# Minibinder interface with a PilZ protein

The target is the type IV pilus assembly protein PilZ from Syntrophobotulus glycolicus, or possibly one domain of it.

Target sequence: MTNEKRKSERMEYCAAIQCSKVISEGKVKSFDPPVEMKVKNIAPEGLCISALESFEVGSLLKFDMMLKDVWYKEITATIIWTIKNKNTYDYGLHMQYVTGRFGVQIIEMGRQVFKKV

Starting binder, 68 residues: NDESEEDKQLILIQFLIQLANSVGRMTREQAERSIESRASHFKSEEDRRLFERVAREFLEELIREANQ

In silico complex, binder last:
Amino acid sequence: MTNEKRKSERMEYCAAIQCSKVISEGKVKSFDPPVEMKVKNIAPEGLCISALESFEVGSLLKFDMMLKDVWYKEITATIIWTIKNKNTYDYGLHMQYVTGRFGVQIIEMGRQVFKKV
Amino acid sequence: NDESEEDKQLILIQFLIQLANSVGRMTREQAERSIESRASHFKSEEDRRLFERVAREFLEELIREANQ
Repeated sequence: MTNEKRKSERMEYCAAIQCSKVISEGKVKSFDPPVEMKVKNIAPEGLCISALESFEVGSLLKFDMMLKDVWYKEITATIIWTIKNKNTYDYGLHMQYVTGRFGVQIIEMGRQVFKKV
Repeated sequence: NDESEEDKQLILIQFLIQLANSVGRMTREQAERSIESRASHFKSEEDRRLFERVAREFLEELIREANQ
């Protein structure tokens, strides 16, 4: 019955993402308000999530994530694998899913295109 | 155009990631057809040409990195 127990419970409740967009095959599906998807685990380069809807491998998700009481906003990640369960889908997400040095370059480059002055 | 600036950027980003992960399994001609096919989803001719230009320039860089 300590602050550590309450902190642990709070971290468990904050292990989710708020997904606002999914991009697949040149199409954008938007969620307003964002849809919560459960985080099953977190690693330095990615995460595993659980969702109700089916998405293709290669889809890009845009989401916000709360970690240790800090909101990380406008994160993008690519679905690299999927496992279908009876009622849900598990997805492996990777933030920089490309070979070599191109991951950060693609994100930065893409955000500079289509801008109007 | 009906698409937002952000949506167009995300569409481009998703495609460039797909292209980078596929280039080793495609001929140049297949990659160029893929670019043209995805670009055709844009309603604006200006957006279509911009998408194609950026994607083709990136394709050349991908090929160069693969020891072209």

The site spans a strand surface, including target Lys21, Ile23, Leu60 and Lys62, and a helical stretch from around target Phe102 to Phe114. Binder helix 1 lies across both, helix 2 meets the target's Glu25–Gly26 loop, and helix 3 follows the helical stretch.

All structures and binding outcomes here are computed predictions, not measurements. Each mutant is built on and compared with the reference, the best design so far, and its mutations are dropped unless it becomes the new reference.

## Helices 1 and 3 across the site

Predicted binding after E5M + D47Q is worse than that of the starting reference. Binder Met5 still lies against target Phe114 and Lys115, and binder Gln47 against Phe114, while binder Ala20 loses touch with target Val98. Removing negative charge near the target's lysine-bearing tail may be the cost.

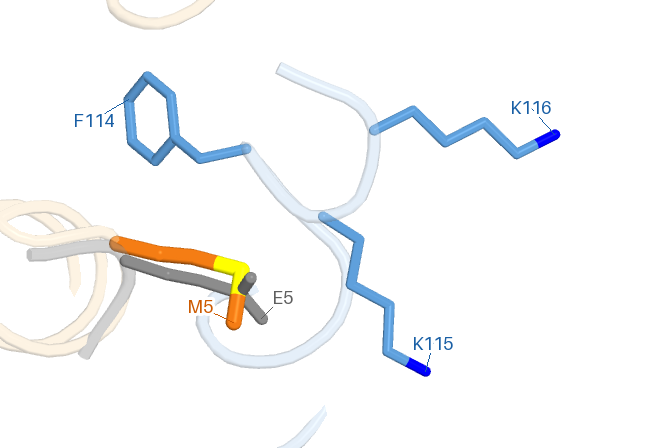
E5M beside target Phe114, Lys115 and Lys116, with the old side chain gray, the new one orange and target residues blue. The close-ups each come from a single predicted structure, whose polar contacts are dashed; the text follows the consensus of the predictions, so the two can differ.

The E6K + I17Y + V54S + L62K mutant is predicted to underperform the reference by a wide margin. It cannot be placed reliably, so only the old contacts offer clues. Binder Glu6 forms a salt bridge with target Lys62, which a lysine would repel. Binder Ile17, Val54 and Leu62 cover hydrophobic target residues that may suit the more polar replacements poorly.

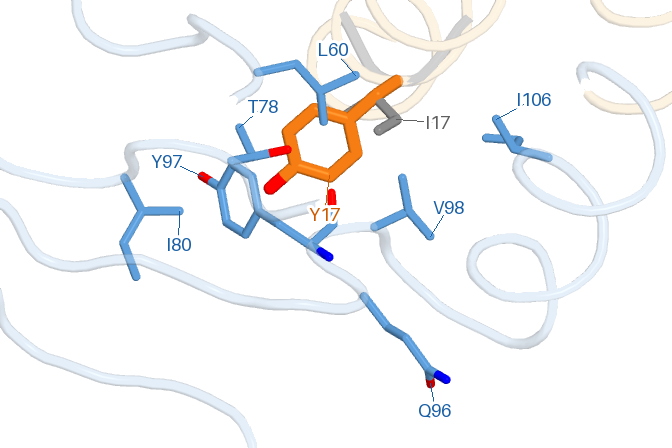
I17Y, overlaid on the reference pose, near target Gln96, Val98 and Ile106.

Following Q14T + I17T + R38E + L62N, the binder is expected to bind far less tightly, and its position is uncertain. Threonine may be too short to keep binder Gln14's hydrogen bond to the target Gly58 backbone. Binder positions 17 and 62 lose hydrophobic surface, and Glu38 would face a like charge in target Glu25.

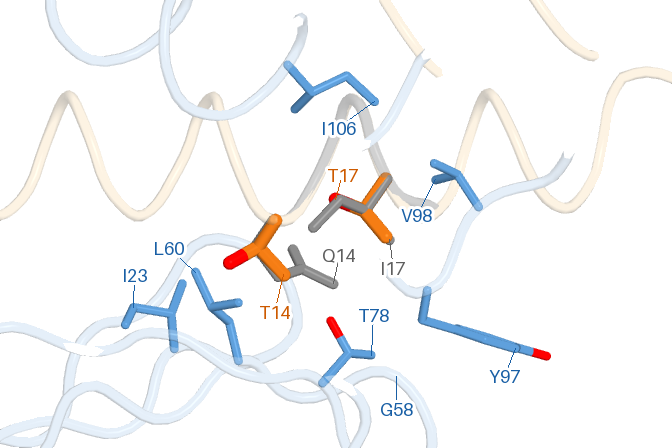
Q14T + I17T, overlaid on the reference pose, near target Ile23, Gly58, Leu60 and Val98.

Modelled binding after E6R + L12I is far worse than the reference's, with no dependable pose. Arginine reverses the charge that pairs with target Lys62. Isoleucine branches closer to the backbone than leucine and may fit less well against target Val113 and Phe114.

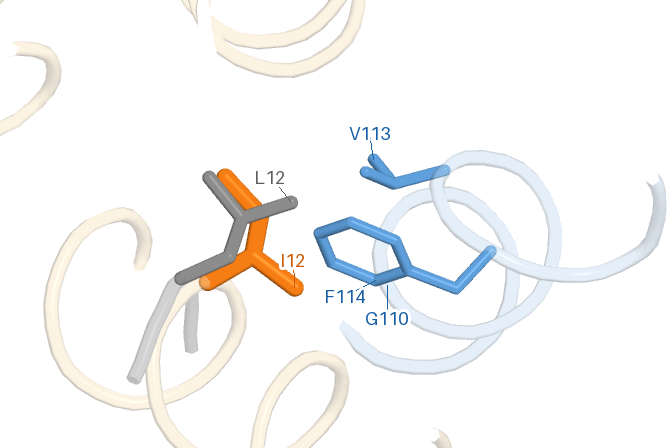
L12I beside target Gly110, Val113 and Phe114.

With E5K + E6Q + L50F + E65I, the binder falls far short of the reference in the prediction. No clear binding mode emerges. The mutations remove the acidic partners of target Lys62 and Arg101, put a lysine near target Lys115 and add bulk by target Phe114, any of which could contribute.

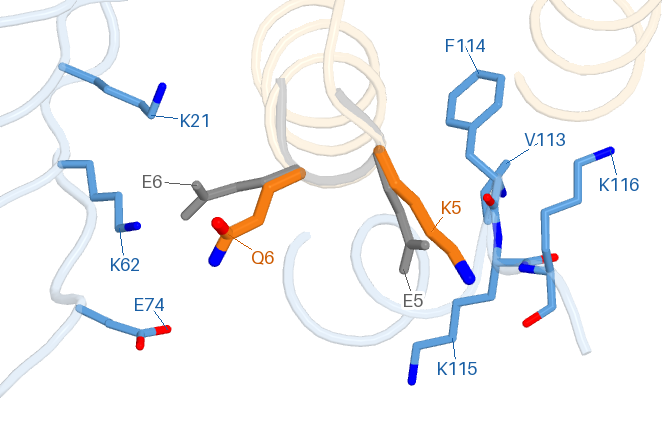
E6Q + E5K, overlaid on the reference pose, near target Lys62, Phe114 and Lys115.

Following A20E + H41V + V54A + E65A, the binder is predicted to bind more tightly and becomes the reference. Binder position 20 shifts from target Val98 to Phe102, and binder Val41 settles against target Gly26. Binder Ala54 still reaches target Val113, while Ala65 gives up the salt bridge to target Arg101. Binder Leu12 and Leu16 gain contacts with target Gly110 and Met109, respectively, so helix 1 may sit better, though some contacts elsewhere are lost and no single mutation can be credited.

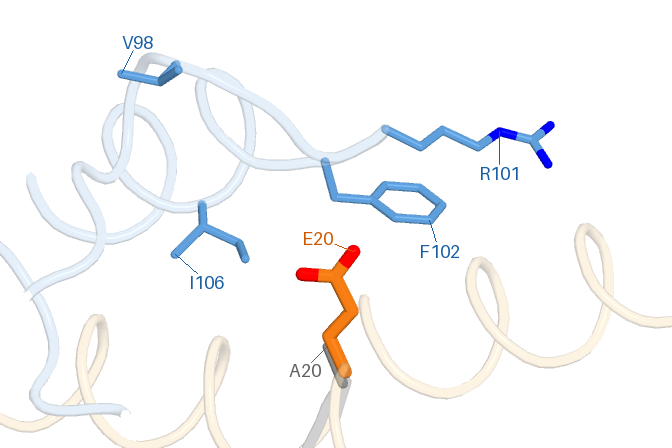
A20E beside target Val98, Arg101, Phe102 and Ile106.

## The contact face of helix 1

Computed binding after E5R + E6G + D7E + I11P is far worse than that of the new reference, and the pose is unresolved. Glycine and proline both tend to destabilize helices. They could disrupt the segment where binder Glu6 and Asp7 pair with target Lys62 and Lys21, and binder Ile11 covers target Val28.

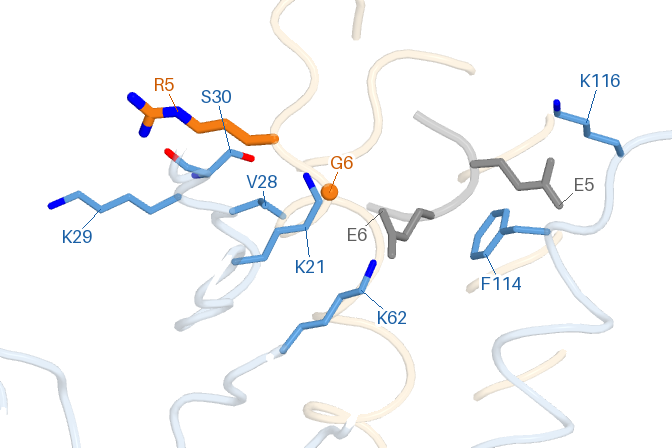
E5R + E6G, overlaid on the reference pose, near target Lys21, Lys62 and Lys116.

The L12F + L16F + E20Q + A54R mutant is predicted to underperform the reference. Binder Phe12 and Arg54 newly reach target Met109, but binder Ile13 loses target Gly110 and binder Leu50 loses target Phe114. The larger side chains may hold their neighbors away from the target helix.

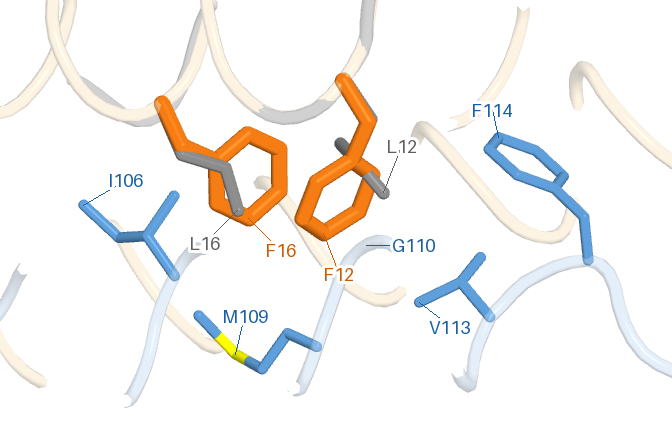
L12F + L16F against target Ile106, Met109, Val113 and Phe114.

After I11A + L16D + F51V + F58L, much weaker binding is expected, with no reliable placement. Aspartate would bring a charge to where binder Leu16 meets target Ile106 and Met109, which is usually costly. The other mutations all shrink hydrophobic side chains, including binder Phe58, which spans target Phe102 to Met109.

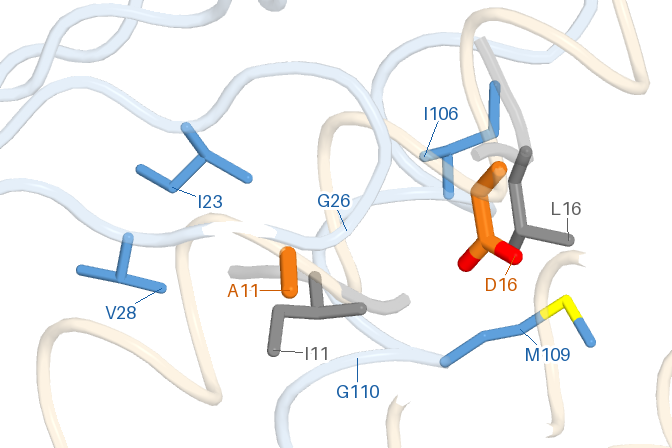
L16D + I11A, overlaid on the reference pose, near target Val28, Ile106 and Met109.

Predicted binding after E6M + K8Q + L16A + A54V is far below the reference's. The new contacts are uncertain, but methionine cannot form a salt bridge with target Lys62, and alanine probably leaves a gap over target Ile106 and Met109.

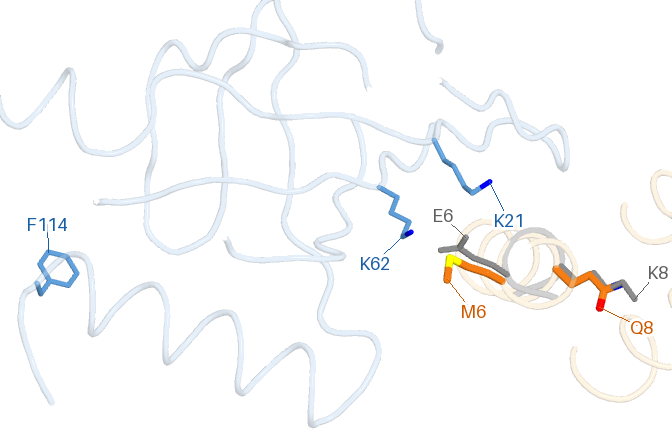
E6M + K8Q beside target Lys21, Lys62 and Phe114.

## The target's Glu25 loop and helical stretch

The R38M + L50E mutant performs like the reference in the prediction and is not kept. Binder Met38 stays against target Glu25 and Gly26 without arginine's salt bridge, while binder Glu50 adds a hydrogen bond to the target Phe114 backbone. Gains and losses may cancel, or each may matter little.

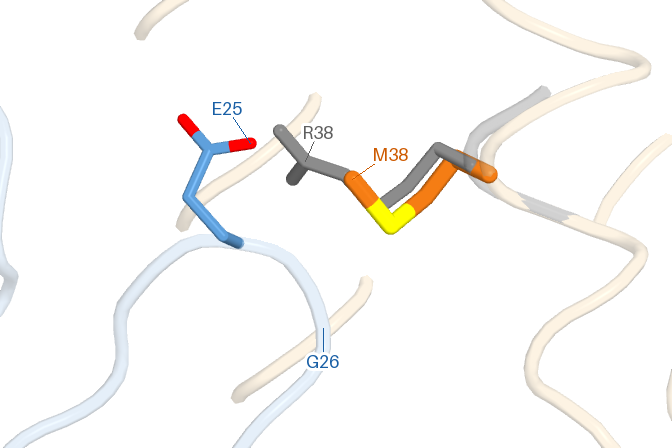
R38M beside target Glu25 and Gly26.

Following E61K + A65L, the binder is expected to bind less tightly. Binder Lys61 keeps the hydrogen bond to target Gln105, and both new side chains rest on target Phe102, so the contacts do not explain the decline. Repulsion between the lysine and nearby target Arg101 is one possibility.

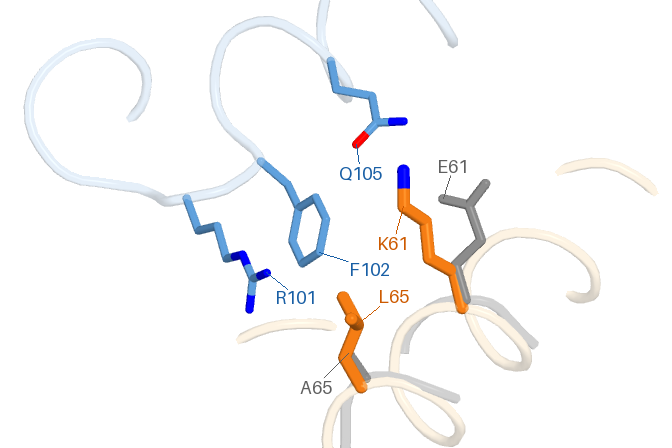
E61K + A65L beside target Arg101, Phe102 and Gln105.

Modelled binding after I13W + A54W + F58M + E61T is far worse than the reference's, and no trustworthy pose results. Binder Ile13 fits between target Leu60, Ile106, Ile107 and Gly110, where strand meets helix. Tryptophan is plausibly too large there, and may also crowd target Val113 from binder position 54.

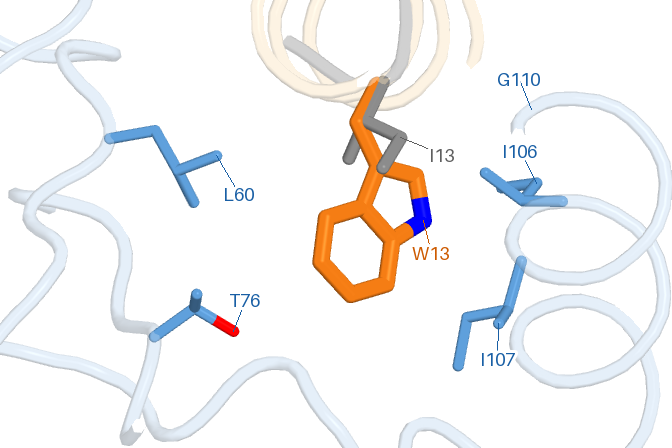
I13W among target Leu60, Ile106, Ile107 and Gly110.

The E3F + S34K + R38M + E46R mutant is predicted to outperform the reference and replaces it. Two binder positions that had no stable contact now engage: Phe3 lies on the hydrophobic target Val28, and Arg46 donates a hydrogen bond to the target Lys116 backbone. Binder Met38 stays on the target loop, Lys34 has no lasting partner, and Gln18 gains a hydrogen bond to the target Gly58 backbone. R38M and that Gln18 bond also appear in R38M + L50E without net benefit, which tentatively points to the other mutations.

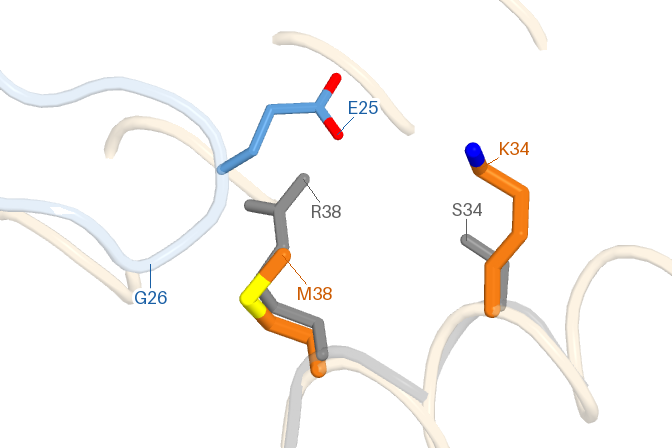
R38M + S34K with target Glu25 and Gly26.

Following Q9E + G24R, tighter binding is predicted, and both mutations join the reference. Binder Glu9 touches target Gly110 and Arg111 as glutamine does, binder Arg24 makes no stable contact, and binder Gln14 now also reaches target Ser24. Attraction between Glu9 and target Arg111 may help, although no salt bridge is seen and neither mutation is tested alone.

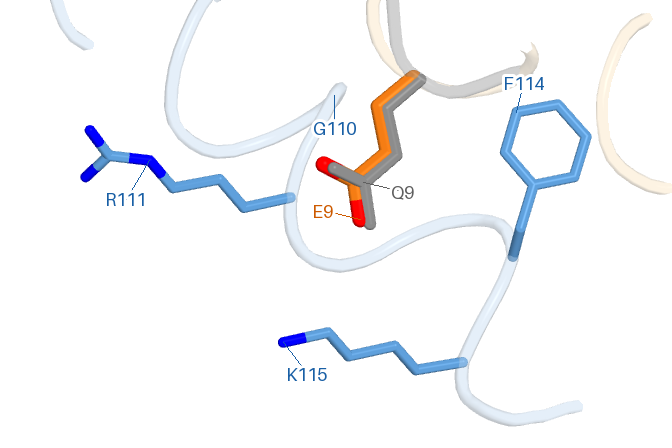
Q9E beside target Gly110, Arg111, Phe114 and Lys115.

Computed binding after E5F + F58W is worse than that of the reference. Binder Phe5 gains packing against target Phe114, and Trp58 keeps the old phenylalanine's partners. However, binder Glu20 loses a hydrogen bond to target Gln96, and binder Gln14 and Ala65 lose target Ser24 and Phe102, respectively. The added bulk may shift the binder.

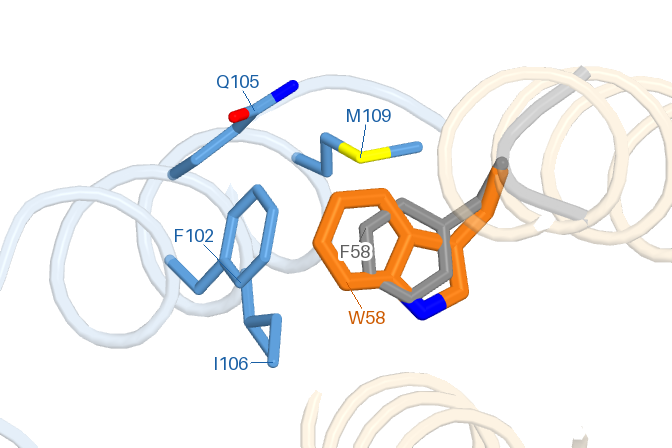
F58W against target Phe102, Gln105, Ile106 and Met109.

## The strand surface around target Ile23 and Gly58

The L10S + Q14M + M38Y + L50P mutant is predicted to underperform the reference severely, with no settled pose. Serine removes hydrophobic cover from target Ile23 and Leu60. Methionine cannot reproduce binder Gln14's hydrogen bonds to the backbone of target Glu25 and Gly58, and proline may distort helix 3.

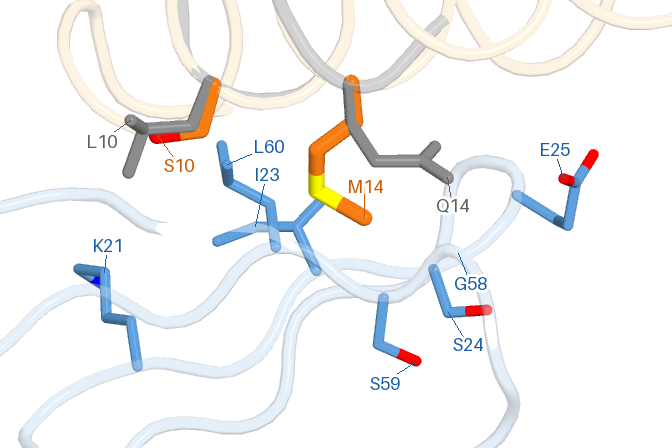
Q14M + L10S, overlaid on the reference pose, near target Ile23, Glu25, Gly58 and Leu60.

After L10A + M38I, the binder is expected to bind far less tightly. Binder Ala10 keeps target Ile23 but no longer reaches Leu60, and binder Ile38 loses target Gly26. Binder Ile13 also leaves target Leu60, and Glu6 loses packing against target Lys21 and Lys62. The strand interface appears to loosen despite a new salt bridge from binder Lys34 to target Glu25.

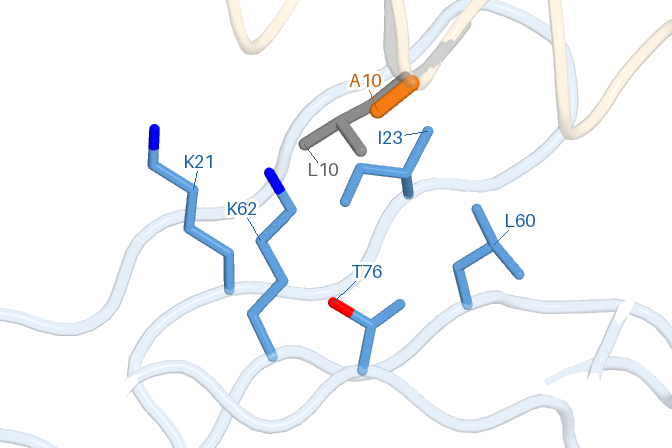
L10A beside target Lys21, Ile23, Leu60 and Lys62.

Predicted binding after Q18Y + L62M is far worse than that of the reference. Binder Tyr18 loses glutamine's hydrogen bond to the target Gly58 backbone and finds no stable partner, whereas binder Met62 still touches target Phe102. The lost bond is the more visible explanation, but a poorer fit of methionine cannot be excluded.

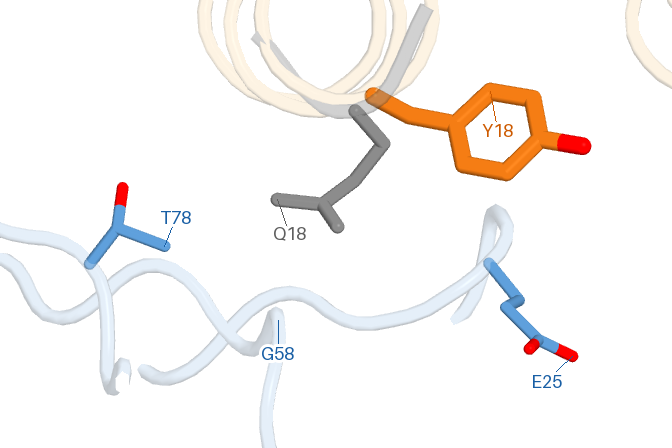
Q18Y near target Glu25, Gly58 and Thr78.

## The whole interface

The best design is the reference established by Q9E + G24R. It carries E3F + Q9E + A20E + G24R + S34K + R38M + H41V + E46R + V54A + E65A. Its predicted binding is far better than that of the starting binder, and its interface is modelled with confidence.

Final binder: NDFSEEDKELILIQFLIQLENSVRRMTREQAERKIESMASVFKSERDRRLFERAAREFLEELIRAANQ

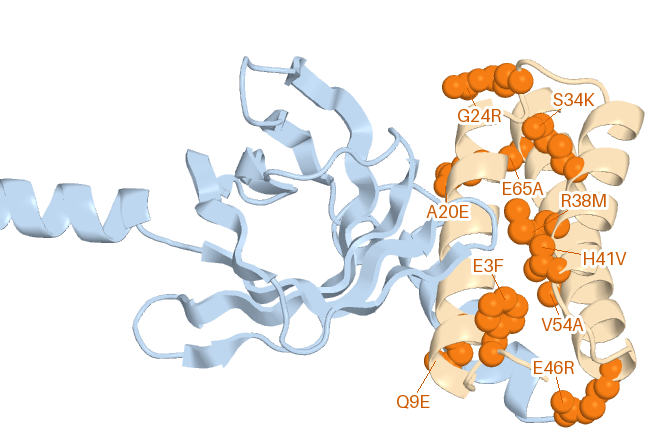
The final complex, with the target pale blue, the binder pale orange and side chains that differ from the start as orange spheres.

The predictions favor medium-sized aliphatic side chains along binder helix 1: Leu10 and Ile13 over target Leu60, and Leu12, Leu16 and Ile17 along the target helix. On binder helix 3, they favor Phe58 and Leu62 against target Phe102, while alanine suffices at 54 and 65. Because mutations are tested in groups, these preferences are inferences.

Around this core, the favored designs keep binder Glu6 and Asp7 opposite target Lys62 and Lys21, with binder Gln14 and Gln18 hydrogen bonding to the target backbone. The improved binders also place glutamate at 9 and 20, phenylalanine at 3 and arginine at 46. The predictions disfavor mutants that replace binder Glu6, shrink Leu10 or Leu16, put charges or larger aromatics into the hydrophobic core, or introduce proline into the contact helices.